# Antibody Fv mutations against an SbsA Ig-like domain-containing protein

The target is an SbsA Ig-like domain-containing protein from Eubacteriales.

Target sequence: MKLCNDTITVFNAKLDQTLDATVYVPTVIHGVSWYGGEKSTVDANGLKAASQYTIRIPLKADAGGKSYVDPVYWRNSADVAGLYTLNEGDLMVKGAYTDMLTLPAQIKALHGVTILAVTDNRRAPNAPHWKVVGT

Starting Fv, numbered sequentially along each chain: VH: EVQLVESGGGLVQPGGSLRLSCAASGFTDPISLMHWVRQAPGKGLEWVASILPPLGKTSYADSVKGRFTISADTSKNTAYLQMNSLRAEDTAVYYCARTRVITNINLYAYPLEYWGQGTLVTVSS VL: DIQMTQSPSSLSASVGDRVTITCRASQSIGNKLAWYQQKPGSAPSLLIYSATILNSGVPSRFSGSRSGTDFTLTISSLQPEDFATYYCQQFAQKLRYTFGQGTKVEIK

Predicted starting complex, target first:
């Protein structure tokens, strides 16, 4: 794995029964790589710019003692203490933030992304990691 | 530091209307669940309405449903209670209350830690 | 809606007494209950959330417990500042809240 000095926060979507609404549960992860830049495209409406980021999360990254679980396990768990996941539609920001969010749009003030894809690179024998792509 | 200030209370005739405001300041919580709770003279607390402003979800006690509307203006950090078709039994001190977000994820608890001073609404002829 | 029935509606006690206030939910609410204290002329203040957890700054003489749908607030040794009205409140119903009718604790 290349230099992994970044800190991120992943916000996992979870249905909150009291609010009858989805909240976004934060997990701070240290020792990751946040990389990306703006990408311009052309469509029927003219030139468009979009930001795309790649986040590589080493298997041994420090998630504050929390354990990764698969998104299905996350969705079905009543008790998510000590757990986090990586799923399409979850939110991610660079930096450490500990407050839950109630709307995806709240990450705009934090310059964050919505996760579009998660790739399991745990078969990489020298640098097992998750690859996360977001915009 | 953190503050909730109600305004808009007063004397109104039955069938009349009144609009309460609750201005919030100093809050940094990510969830801004706001409530109106009323207390008739000499009586207990009665939950009236709630709003979750980022989502716009609302909920009302049966005693006020159809007559009261809770709303929020997030740019002003202010919640409102529009009270229409007022009745004598609506006479009460109206408190604005706001949740404190509990960060222990095992406990999705949103207790009403923050309360305003209350504003009196009197409905009489 | 979930009904919250408090008992007693009032009680008289002396400083140093052990005081117990009960709140019963009309259906299962798990631990989704809070207790509030209100002194005359003031807004309520939070004592206990999630049935058993003391709010920050609340003296340890206060405790909460649950048995099924029965919830109890206990003051182990009543102090002069504890003469107030106490309310339970459920938050198990999706964005709907109900308070118990209150228990007034008066000096004997």

All structures and effects described here are computed predictions, and none has been checked by experiment.

## Step 1: VH P54V and VL F91P

Together, P54V and F91P leave predicted affinity essentially unchanged, so the starting design remains the reference. In CDR-H2, Val54 keeps the nonpolar contact of Pro54 with target Leu103 and adds Thr102. In CDR-L3, Pro91 loses the ring packing on target Thr18 but retains the backbone hydrogen bond. Elsewhere, VH Leu107 gains target Val25 while VH Lys57 stops packing on Asp20, changes that may offset each other.

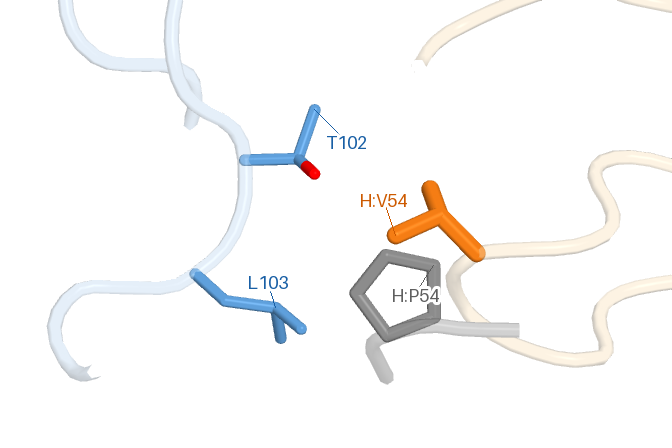
VH P54V beside target Thr102 and Leu103, with the old side chain gray, the new one orange and target residues blue. Here and below, any dashes link polar atoms that lie close in one sampled model; the text counts only contacts that most of the models share.

## Step 2: VH K57R, VH Y110A and VL K32Q

This variant scores far below the reference and cannot be placed reliably on the target. In the reference, VH Lys57 forms a salt bridge with target Asp20, while Tyr110 in CDR-H3 hydrogen-bonds to Asp16 and packs on Thr18 and Leu19. VL Lys32 only grazes Thr18. Arginine preserves the charge, whereas alanine removes both ring and hydroxyl, making Y110A the likeliest cause.

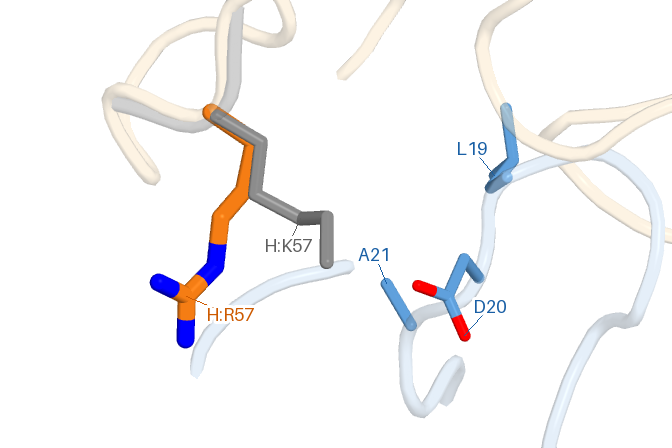
VH K57R, overlaid on the reference pose, near target Leu19, Asp20 and Ala21.

## Step 3: VH L33Q and VL K94Y

A large predicted loss follows, with no dependable binding pose. VH Leu33 in CDR-H1 lightly touches target Leu19, and VL Lys94 lies against Asp20. Glutamine may be too polar beside the leucine, and tyrosine removes a positive charge next to the aspartate.

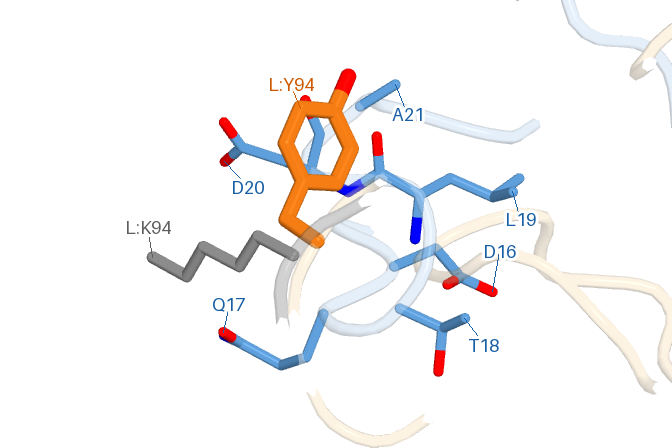
VL K94Y, overlaid on the reference pose, near target Asp16 through Ala21.

## Step 4: VH I31T and VH I102V

These substitutions are expected to reduce affinity sharply, and the pose becomes uncertain. VH Ile31 packs on target Met100 and Thr102, a patch that a smaller, more polar threonine probably covers poorly. VH Ile102 has no persistent target contact, though it could support CDR-H3.

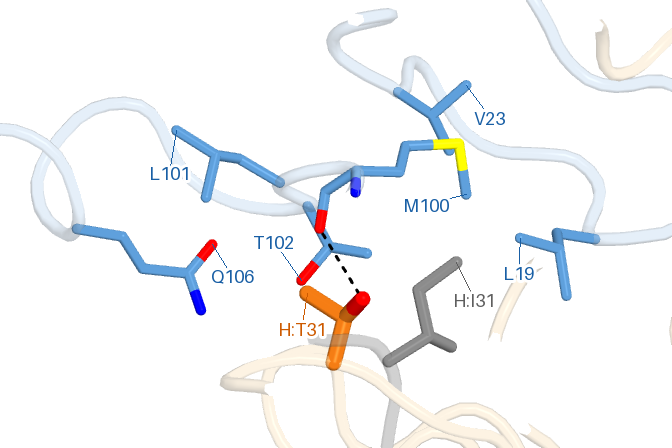
VH I31T with target residues including Met100, Leu101 and Thr102.

## Step 5: VH P54S, VH N106T and VH Y110G

The combination scores far below the reference and yields no reliable complex. Unlike valine, serine offers target Leu103 little nonpolar surface, and glycine removes the side chain that meets Asp16, Thr18 and Leu19. VH Asn106 only brushes target Asp79 and Ala81, so the other mutations seem more consequential.

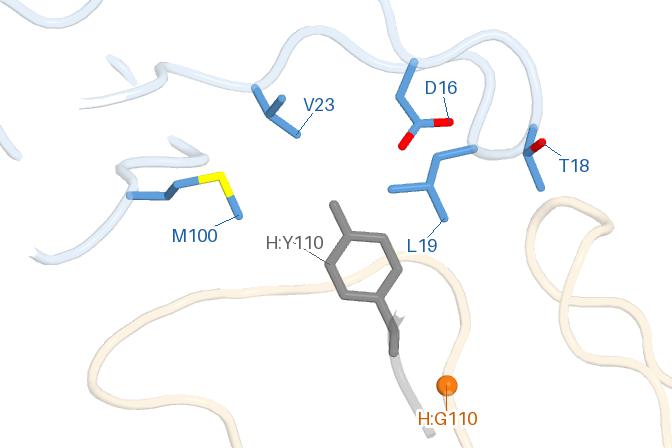
VH Y110G with target residues including Asp16, Thr18 and Leu19.

## Step 6: VH K57H, VH V101W and VH I102L

The result is a large predicted loss, with the binding mode unresolved. Histidine, shorter than lysine and mostly neutral, is unlikely to maintain the salt bridge to target Asp20. Tryptophan adds bulk where VH Val101 just reaches target Met100, and I102L alters a position without stable target contacts.

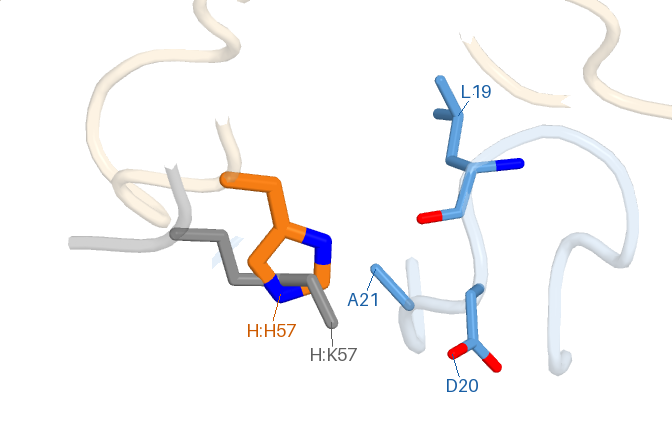
VH K57H near target Leu19, Asp20 and Ala21.

## Step 7: VH L55D, VH N106D and VH Y108I

This set is expected to reduce affinity greatly and gives no trustworthy pose. L55D puts a charge where leucine packs on target Leu103, and N106D risks repulsion from target Asp79. Y108I removes the ring that rests against target Asp16 and Met100. Any of these could contribute.

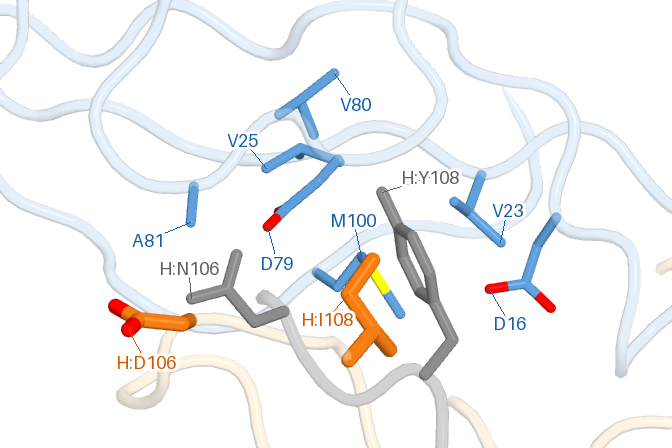
VH Y108I and N106D with target residues including Asp16, Asp79 and Met100.

## Step 8: VH I102F, VH Y108S and VH Y110L

Predicted affinity falls steeply, and no pose is well supported. Both CDR-H3 tyrosines that meet target Asp16 are gone: Ser108 offers little packing surface, and Leu110 cannot supply the hydroxyl's hydrogen bond. Phe102 adds bulk at a position with no steady contact.

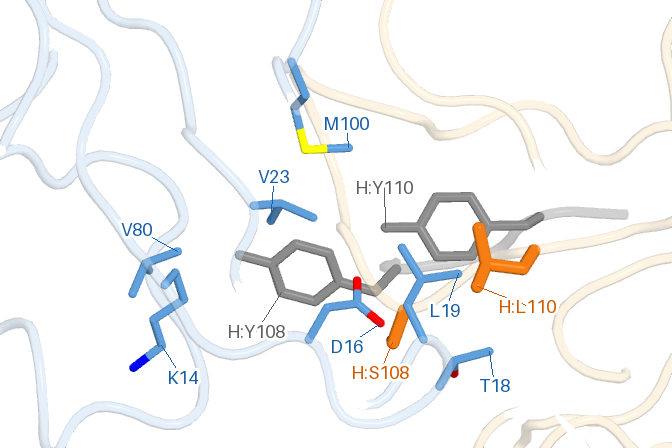
VH Y110L and Y108S, overlaid on the reference pose, near target Asp16, Leu19 and Met100.

## Step 9: VH L55I, VH N106T and VL L95E

The variant scores far below the reference, without a settled pose. VL Leu95 packs on target Leu19 and shares a backbone hydrogen bond with Thr18. Glutamate would bring negative charge to that leucine, close to Asp20. This looks more disruptive than reshaping the contact with target Leu103 or changing the peripheral VH Asn106.

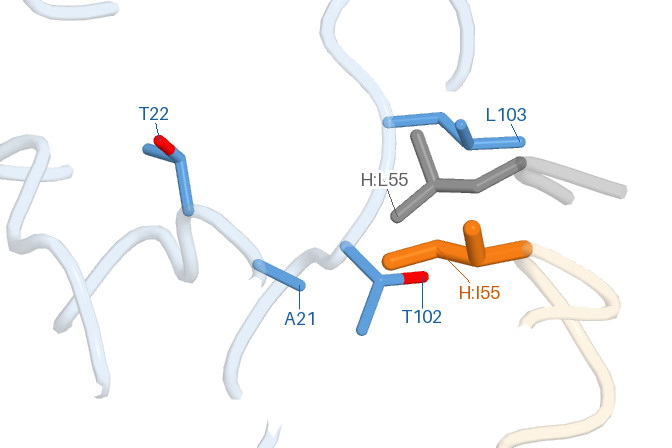
VH L55I with target residues including Thr102 and Leu103.

## Step 10: VH L52Y and VH Y110Q

This pair brings a large predicted loss and an unreliable pose. Both original side chains pack on target Leu19. Tyrosine may crowd the space VH Leu52 occupies, while glutamine can hydrogen-bond but lacks the broad ring of Tyr110.

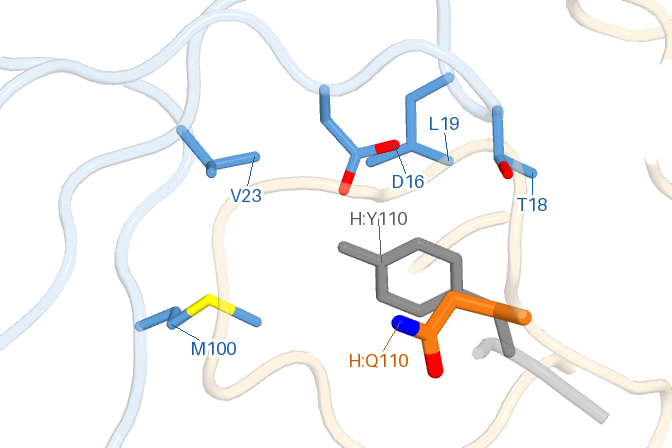
VH Y110Q, overlaid on the reference pose, near target Asp16, Thr18 and Leu19.

## Step 11: VH L55I and VL F91L

These mutations are expected to reduce affinity, less severely, though the pose is again uncertain. Isoleucine branches closer to the backbone than leucine and may fit target Leu103 less well. F91L removes the ring on target Thr18, but the tolerated proline in step 1 suggests that this ring is dispensable.

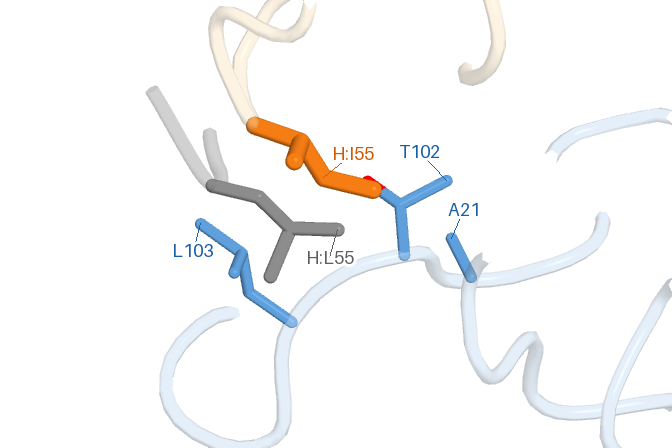
VH L55I near target Ala21, Thr102 and Leu103.

## Step 12: VH P53V and VH T99V

This pair is expected to enhance affinity greatly and becomes the reference. Neither original residue contacts the target consistently; afterward, Val53 merely grazes target Thr102 and Val99 still makes no stable contact. Direct contacts therefore do not explain the gain, which may reflect altered loop shape. VH Pro30 and Ile31 now pack on target Leu101, although VH Asp29 approaches the like-charged Asp99 and VL Phe91 stops packing on Thr18.

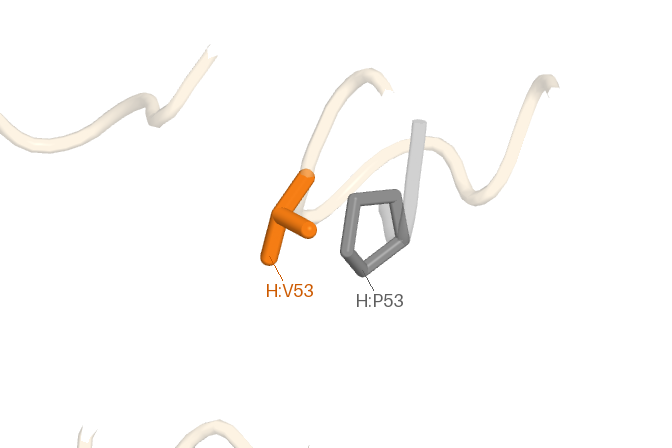
VH P53V, with no target residue close enough to be drawn.

## Step 13: VH Y108S, VL L95Y and VL Y97N

Against the new reference, these give a large predicted loss and no credible pose. VH Tyr108 in that reference packs on target Val25, Val80 and Ala81 and hydrogen-bonds to Lys66, a span serine cannot cover. Tyrosine may also be too bulky where VL Leu95 meets target Leu19. VL Tyr97 has no lasting target contact.

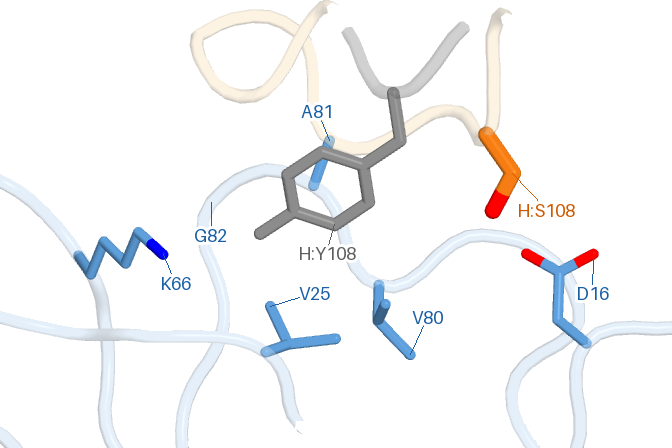
VH Y108S, overlaid on the reference pose, near target Val25, Lys66, Val80 and Ala81.

## Step 14: VH N104T, VL K32Y and VL F91G

The variant scores far above the reference and replaces it. In CDR-L1, Tyr32 packs on target Thr18, which lysine only skimmed, and VH Thr104 gains a light contact with Ala81. VL Gly91 loses the backbone hydrogen bond to Thr18. Also lost are VH Tyr110 packing on Thr18 and the backbone bonds from VL Ala92 to Thr18 and VL Lys94 to Gln17. Glycine may make room for the new ring, but no variant separates these effects.

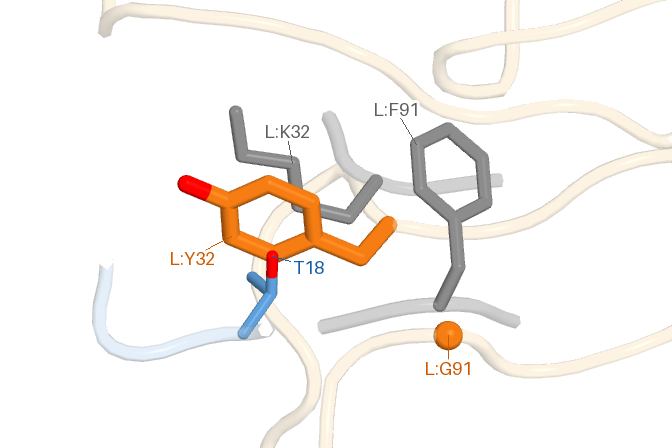
VL K32Y and F91G beside target Thr18.

## Final design and target preferences

The best design carries VH P53V, T99V and N104T with VL K32Y and F91G. Its predicted affinity is far above that of the start, and its interface is modelled with confidence.

Final sequence: VH: EVQLVESGGGLVQPGGSLRLSCAASGFTDPISLMHWVRQAPGKGLEWVASILVPLGKTSYADSVKGRFTISADTSKNTAYLQMNSLRAEDTAVYYCARVRVITTINLYAYPLEYWGQGTLVTVSS VL: DIQMTQSPSSLSASVGDRVTITCRASQSIGNYLAWYQQKPGSAPSLLIYSATILNSGVPSRFSGSRSGTDFTLTISSLQPEDFATYYCQQGAQKLRYTFGQGTKVEIK

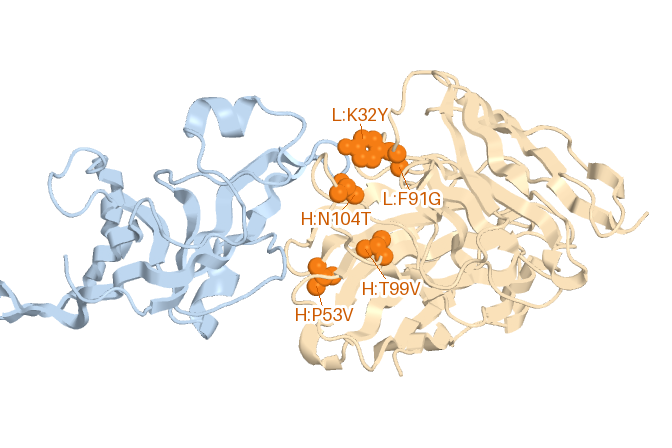
The final complex, with the target pale blue, the Fv pale orange and mutated side chains as orange spheres.

The predictions favor close coverage of the target loop around Thr18. VH Tyr110 supplies a ring against Leu19 and Met100 and a hydrogen bond to Asp16. VL Tyr32 packs on Thr18, VL Leu95 on Leu19, and the positively charged VH Lys57 and VL Lys94 meet Asp20.

Along target Asp99 to Leu103, the models favor nonpolar side chains at VH 30, 31, 52 and 54. CDR-H3 completes the interface, with Leu107 and the aromatic Tyr108 on target Val23, the Ile105 backbone bonding to Val80 and Ala81, and Asn106 hydrogen-bonding to Asp79.

Changes to avoid are replacing VH Tyr108, Tyr110 or Lys57, and introducing polar or acidic residues against the target's nonpolar patches. Because every step combines mutations, these preferences for individual positions remain inferences.